Client: What is the target, and where does the binder sit?

Consultant: It is ribosomal RNA large subunit methyltransferase H from Bacteroidota. The site is a largely helical surface with a hydrophobic patch flanked by charged and polar side chains.

Client: The target sequence is: MRIKLLLIGKTDDKNLRELISKYQNRLQHYVKFELEVIPELKNIKNFTRFQQKEKEGAFILNKLRATDHLVLFDEKGKAFRSLEFANWLQKKMNSGVKQLVFAIGGPYGFSESVYKKTMEKIALSKMTFSHQMIRLFAIEQFYRGFTILNKEPYHHE

The starting design, a 93-residue minibinder, is: SEEERAEIAEVASQLRFIMETHRAPAAFFEEEFDENAAQLLEDILDVLRRIARRLERLRARGGALASEDSAEALREFRRFLVEAEEDLRRRRQ

Co-folded model of the target and the binder:
């Protein structure tokens, strides 16, 4: 099973990018993982919030293959504990899903068309203070899920 | 110089931003702290220490031109570091 994480726009802080890269490299030892950045819309001041969500949503949907399983990181999704998320990942692998595509929305969230296409929604517990920090925590949650599934001592403790 | 002051201010801002990143993991894992969360906090602390060392060097080179804001950022980091190390020690028991 492959995992792809779709982001809207580049991660701005270089130190946050470094942390994301570190966890992406760790995750790559357990699963085929791709981080894909959808470019930010040009001239966004010319769009309403609805129009921006619809255009961002169209880019998300255009990245999907017919057999992809779309999962949203969304506050209204299911909240998981780490063991529950690890078990959920195992069930997806056992069910024969070839690619999970996770998406983190732009500043206004997801369009209705994205919500209609999604298979599931997941909440990462409480909201962070910055929407870009969620990018690191999502990748760390993937890494954590796979270390649990492989029963590896993260720090030998 | 204006360039030196701008660089000092930027690095102080980076230090504060990454400290916010560390606080978010602690809030997420209040009920269940494990070695994965400990590793994430340690990785963030390593980045923070690097940023703080850079800020210290820049302030030393700037001398009297170093801002009070950047001095406060380092004091915030030193308090943050003490609390974070104590939290890790407590949680690993």
């Amino acid at each position: 099973m492959r995992i792809k994480l779709l982001l809207i726009g580049k991660t701005d802080d270089k130190n946050l990018r470094e942390l994301i890269s570190k966890y992406q490299n760790r995750l790559q030892h357990y699963v085929k993982f791709e981080l894909e950045v959808i470019p930010e819309l040009k001239n966004i001041k010319n769009f309403t919030r609805f129009q921006q969500k619809e255009k961002e949503g169209a880019f998300i949907l255009n990245k999907l293959r017919a057999t992809d399983h779309l999962v949203l990181f969304d506050e209204k999704g299911k909240a998981f504990r780490s063991l529950e998320f690890a078990n959920w990942l195992q069930k997806k692998m056992n069910s024969g899903v070839k690619q999970l595509v996770f998406a983190i929305g732009g500043p206004y969230g997801f369009s209705e068309s994205v919500y209609k296409k999604t298979m599931e929604k997941i909440a990462l517990s409480k909201m962070t203070f910055s929407h870009q920090m969620i990018r690191l925590f999502a990748i760390e949650q993937f890494y954590r899920g796979f270390t649990i599934l492989n029963k590896e001592p993260y720090h030998h403790e | 110089s204006e360039e030196e002051r701008a660089e000092i201010a930027e690095v102080a801002s980076q230090l504060r931003f990454i400290m916010e990143t560390h606080r978010a993991p602690a809030a997420f894992f209040e009920e269940e702290f494990d070695e994965n969360a400990a590793q994430l906090l340690e990785d963030i602390l390593d980045v923070l220490r690097r940023i703080a060392r850079r800020l210290e060097r820049l302030r030393a080179r700037g001398g009297a031109l170093a801002s009070e804001d950047s001095a406060e950022a380092l004091r915030e980091f030193r308090r943050f570091l003490v609390e974070a190390e104590e939290d890790l020690r407590r949680r690993r028991q």

Consultant: All structures and outcomes here are computed, with nothing measured. Each variant is compared with the parent sequence, meaning the best design so far.

Client: What does Asp43Glu do in the binder's second helix?

Consultant: It is predicted to be damaging, so Asp43 stays. Aspartate forms salt bridges with target Lys22 and Arg26 and a hydrogen bond to Tyr23. Glutamate keeps the Arg26 and Tyr23 links but loses Lys22, perhaps because its extra length shifts the charge.

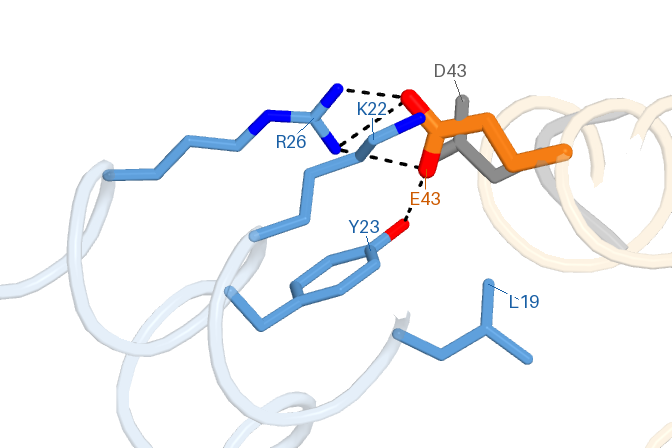
Asp43Glu beside target Lys22, Tyr23 and Arg26, with the old side chain gray, the new one orange and target residues blue. Throughout, dashed lines are the polar contacts of just the one model drawn; the discussion ignores those that don't recur across predictions.

Client: And Glu30Asp, in the first helix?

Consultant: That variant ranks higher and becomes the parent sequence. Glutamate only grazes target Lys126 and aspartate has no lasting contact, so the interface offers no clear explanation.

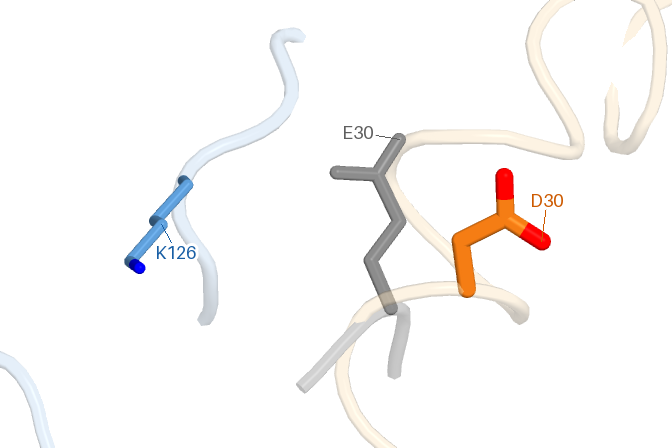
Glu30Asp near target Lys126.

Client: What about Asp34Glu, in the loop between those helices?

Consultant: It is predicted to be tolerated, with no gain, so Asp34 remains. The salt bridge to target Arg144 disappears, while binder Phe33 settles against target Ser82, Leu83 and Ile148, possibly compensating.

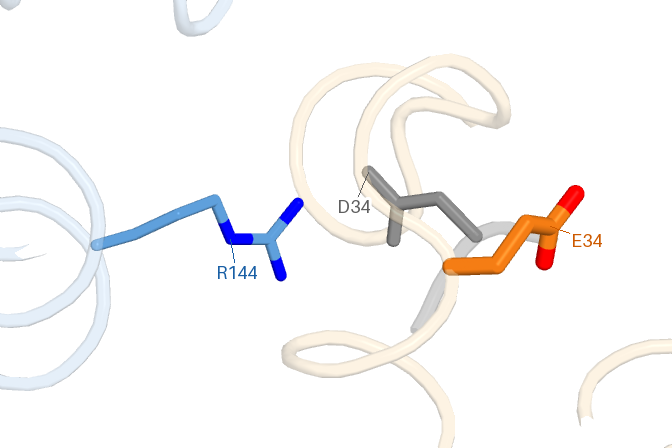
Asp34Glu near target Arg144.

Client: How does Pro25Tyr fare in the first helix?

Consultant: It is expected to give a stronger binder and is carried forward. In the parent sequence, proline makes no consistent contact. Tyrosine lies against target Phe129, Leu136 and Phe137 and hydrogen-bonds to the backbone of Met133 and Phe137. Binder Phe29 also gains contact with target Phe137 and Arg144. The large ring plausibly fills unused hydrophobic space, and removing proline may steady the helix.

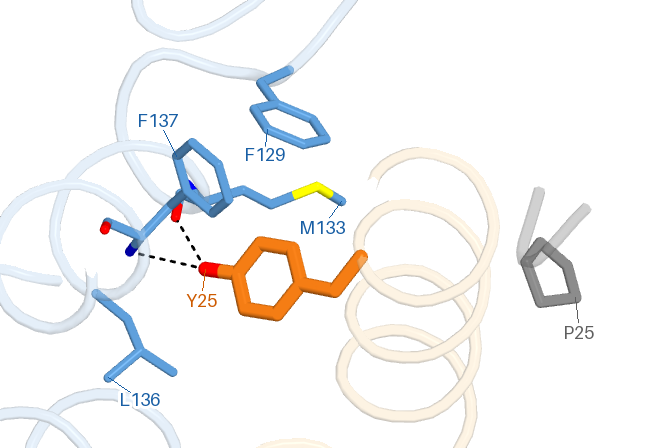
Pro25Tyr among target Phe129, Met133, Leu136 and Phe137, with the old binder laid onto the new pose.

Client: What of Phe17Ile/Glu20Tyr/Phe28Leu, all in that helix?

Consultant: The ranking is essentially unchanged, and the set is not kept. Ile17 retains target Asp13 but loses phenylalanine's contacts with Leu16 and Met133, and Tyr20 only brushes Met133, which glutamate lay against. Leu28 adds target Phe129 to Ser125 and Phe137. Gains and losses may cancel.

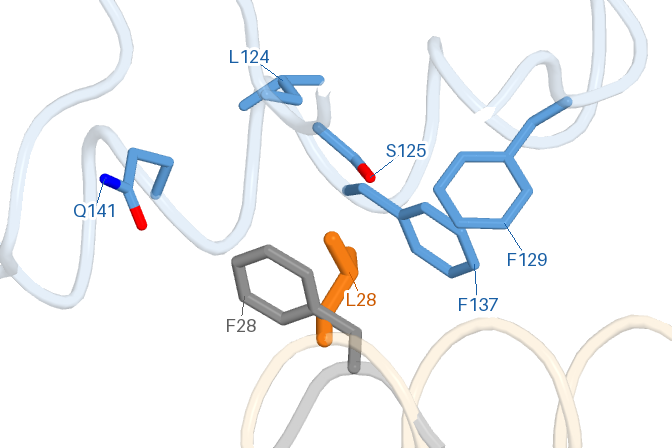
Phe28Leu with target Ser125, Phe129 and Phe137.

Client: And Phe28Leu alone?

Consultant: By the model, it is about as likely to bind, so Phe28 stays. Leucine again reaches target Ser125, Phe129 and Phe137, while binder Tyr25 loses Phe129. An aromatic ring seems unnecessary at position 28.

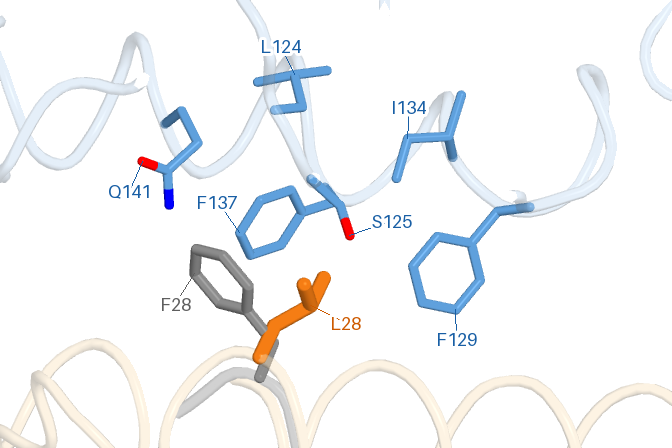
Phe28Leu near target Leu124, Ser125, Phe129 and Phe137.

Client: What happens with Phe17Tyr/Thr21Val/Phe29Ile, also in the first helix?

Consultant: Together they are predicted to stabilize the complex, giving the new parent sequence. Tyr17 keeps phenylalanine's contacts with target Asp13, Leu16 and Met133. Val21 meets Met133 as threonine did, with a more nonpolar surface. Ile29 keeps target Arg144 but gives up Phe137. Binder Tyr25 trades its hydrogen bond to the target Met133 backbone for one to Glu140, and loses Phe129. The helix may sit better overall, but no single replacement can take the credit.

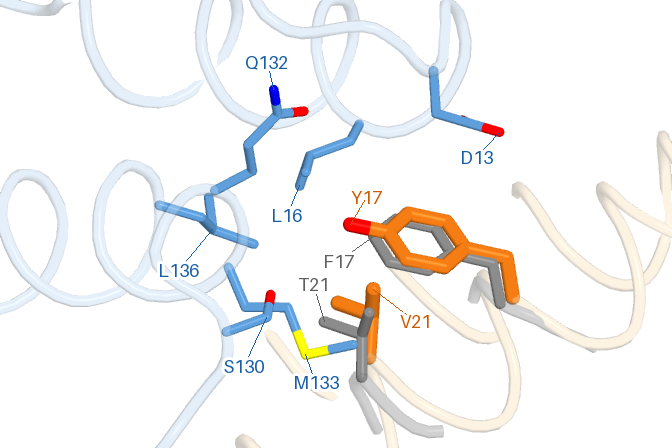
Phe17Tyr and Thr21Val near target Asp13, Leu16 and Met133.

Client: How does Glu20Leu compare?

Consultant: It ranks about level and is left out. Both side chains merely skim target Met133, so a hydrophobic residue here probably has little to bury.

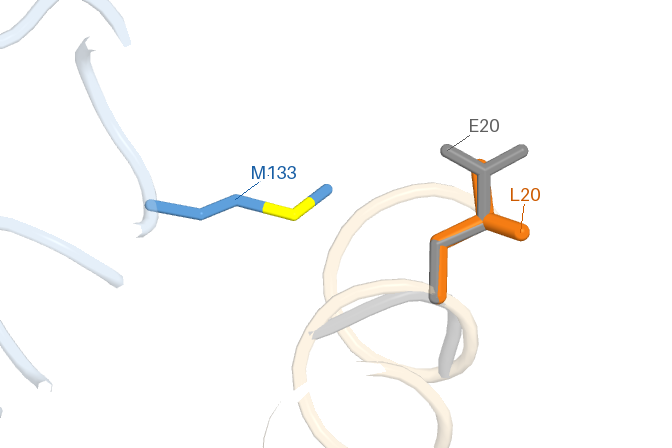
Glu20Leu beside target Met133.

Client: And Ile18Leu/Glu32Lys/Leu40Met, spanning both helices and the loop?

Consultant: The combination is predicted to be tolerated, but is not adopted. Leu18 keeps target Asn15 and loses Leu16. Lys32 forfeits glutamate's salt bridge to target Arg81 and its hydrogen bonds to Ser82, while Met40 reproduces leucine's contacts. The loop's polar links look dispensable, at least in this combination.

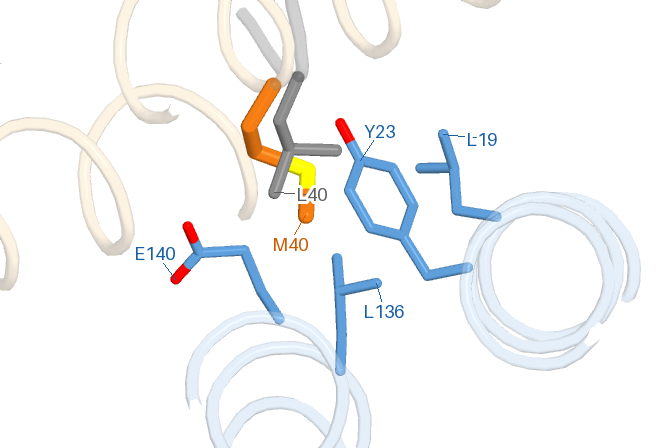
Leu40Met among target Tyr23, Leu136 and Glu140.

Client: What does Asp43Glu do in the present parent sequence?

Consultant: This time the ranking holds steady, and Asp43 remains. Glutamate again keeps target Tyr23 and Arg26 and loses Lys22. That loss therefore does not always carry a predicted cost, and the contacts leave the difference unexplained.

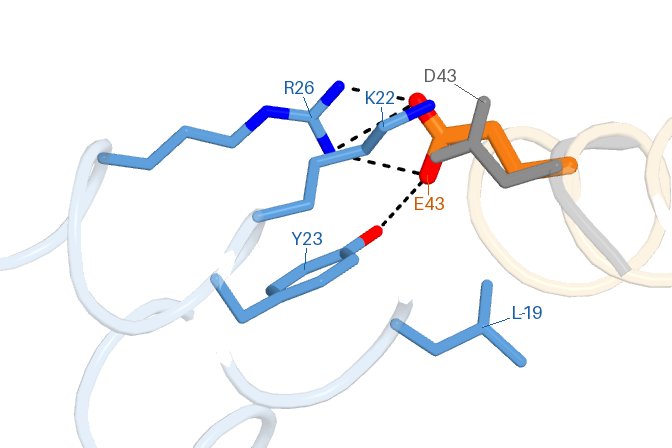
Asp43Glu with target Lys22, Tyr23 and Arg26.

Client: What about Leu40Phe, in the second helix?

Consultant: It is expected to be neither a stronger nor a weaker binder, so Leu40 stays. The ring keeps target Tyr23, Leu136 and Glu140 and adds Phe137, but the backbone hydrogen bond to Tyr23 goes. Binder Phe28 also loses target Phe137, so the extra bulk may just redistribute contacts.

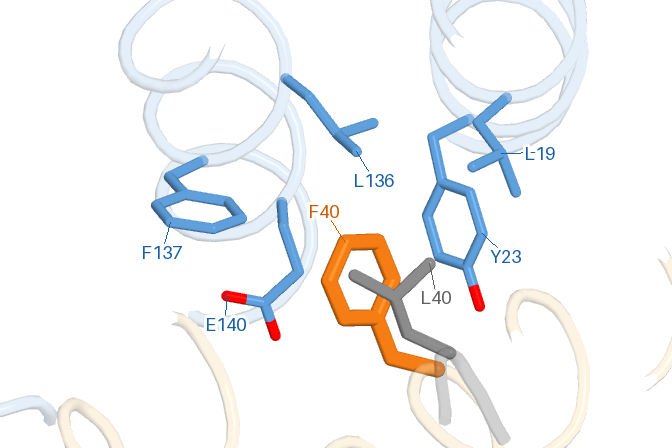
Leu40Phe with target Tyr23, Leu136, Phe137 and Glu140.

Client: And Leu40Met by itself?

Consultant: The model finds it similarly likely to bind, and it is not kept. Methionine preserves the contacts with target Tyr23, Leu136 and Glu140, including the backbone hydrogen bond. This spot appears to accept several hydrophobic shapes.

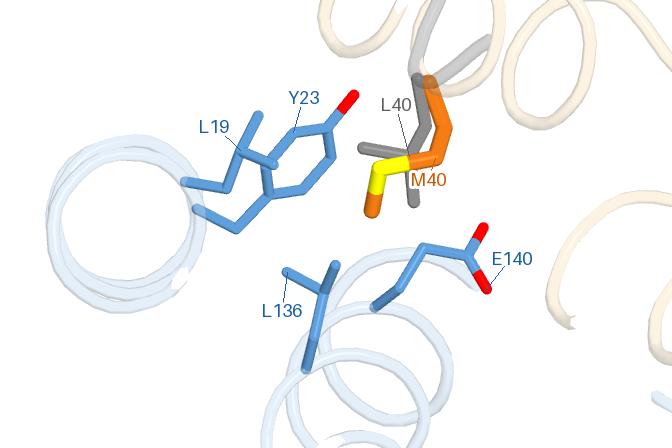
Leu40Met near target Leu19, Tyr23, Leu136 and Glu140.

Client: How does Glu32Gln fare in the loop?

Consultant: It ranks about the same, leaving Glu32 in place. Glutamine still rests against target Arg81 and hydrogen-bonds to Ser82, but cannot form the salt bridge. As with lysine, this suggests the negative charge contributes little.

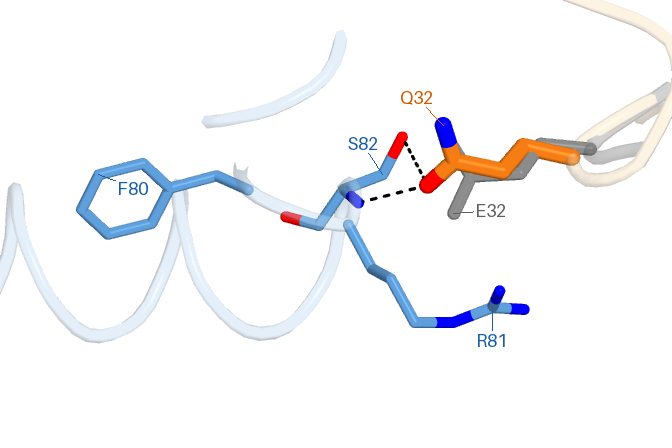
Glu32Gln beside target Arg81 and Ser82.

Client: What follows from Tyr17Pro/Ala37Tyr/Ile51Thr?

Consultant: The set is predicted to destabilize the complex and is dropped. Pro17 loses target Leu16 and Met133, scarcely reaches Asp13, and may distort the first helix. In the second helix, Thr51 loosens isoleucine's contact with target Asn15. Tyr37 hydrogen-bonds to target Ser82 and lies against Arg144, which alanine hardly reached, while binder Ile29 loses that arginine. Proline is a reasonable suspect, but its effect is not isolated.

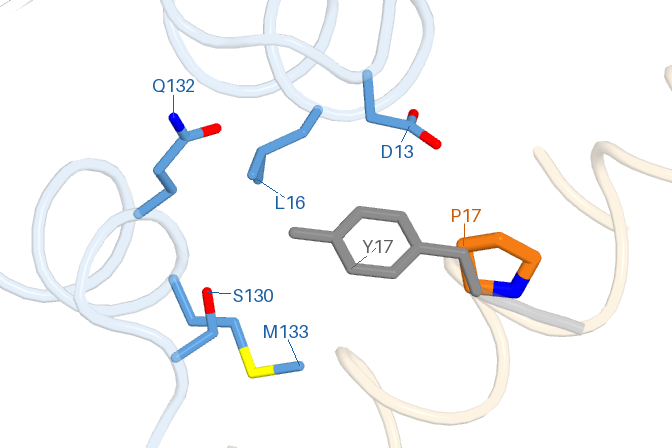
Tyr17Pro near target Asp13, Leu16 and Met133.

Client: And Ile44Met, in the second helix?

Consultant: It is predicted to be neutral, so Ile44 stays. Either side chain rests on target Leu19, which seems content with a branched or a flexible nonpolar partner.

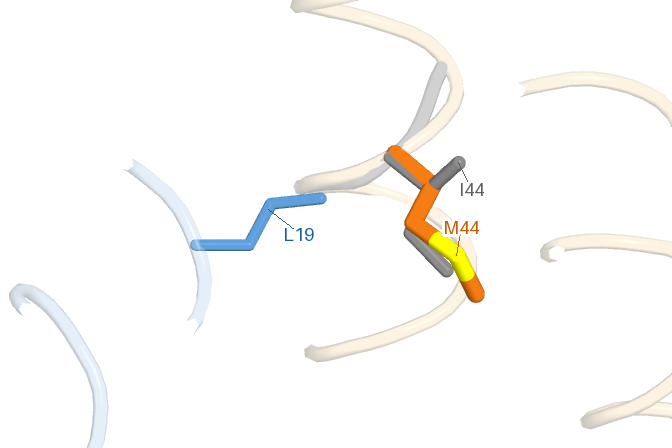
Ile44Met against target Leu19.

Client: What does Phe28Glu do?

Consultant: It ranks about level and is not adopted. Phenylalanine touches target Leu124, Ser125, Phe129, Phe137 and Gln141, whereas glutamate keeps only Ser125, adding a hydrogen bond to it. Binder Tyr17 also loses target Met133. The new bond may compensate, but the contacts do not really explain why losing so much packing is tolerated.

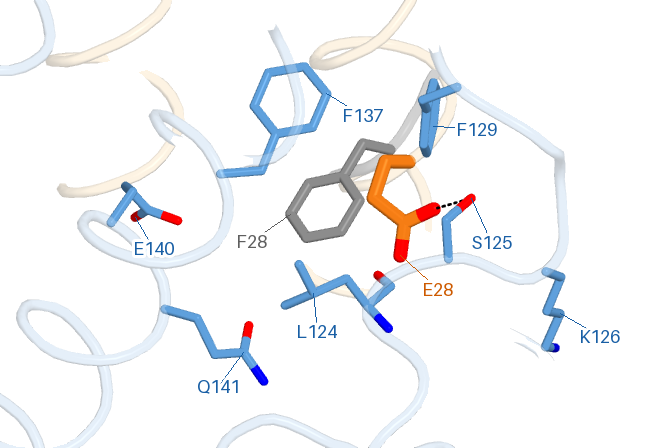
Phe28Glu near target Leu124, Ser125, Phe129, Phe137 and Gln141.

Client: Which design is best overall?

Consultant: The one carrying Phe17Tyr/Thr21Val/Pro25Tyr/Phe29Ile/Glu30Asp. It ranks far higher than the start, with a confidently predicted interface.

Its sequence is: SEEERAEIAEVASQLRYIMEVHRAYAAFIDEEFDENAAQLLEDILDVLRRIARRLERLRARGGALASEDSAEALREFRRFLVEAEEDLRRRRQ

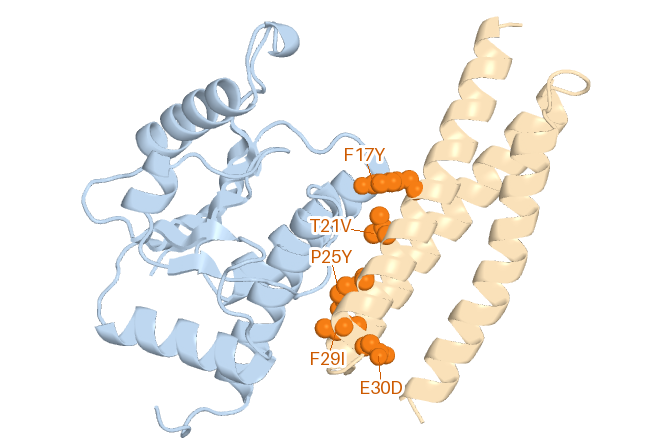
The final complex, with the target pale blue, the binder pale orange and side chains that differ from the start as orange spheres.

Client: So what does this target want from a binder?

Consultant: The predictions favor a first helix that covers the target's Leu16, Met133 and Phe137. Tyrosine at binder position 25 is the clearest single lesson, offering a ring for Phe137 and a hydroxyl for Glu140. Tyr17, Val21 and Ile29 are favored as a group, and Asp30 for no evident reason.

On the second helix, the modelled interface uses hydrophobic side chains at 40 and 44 against target Tyr23, Leu136 and Leu19, with latitude in shape. Aspartate is the safer choice at 43, facing target Lys22 and Arg26. Binder Gln14, Val47 and Ile51 meet target Asn15, and binder Arg50 pairs with target Glu18, though none is varied alone. Binder positions 20, 28, 32 and 34 accept the replacements tried.

The predictions argue against proline at 25, against Pro17 combined with Tyr37 and Thr51, and against assuming that an extra contact makes a stronger binder.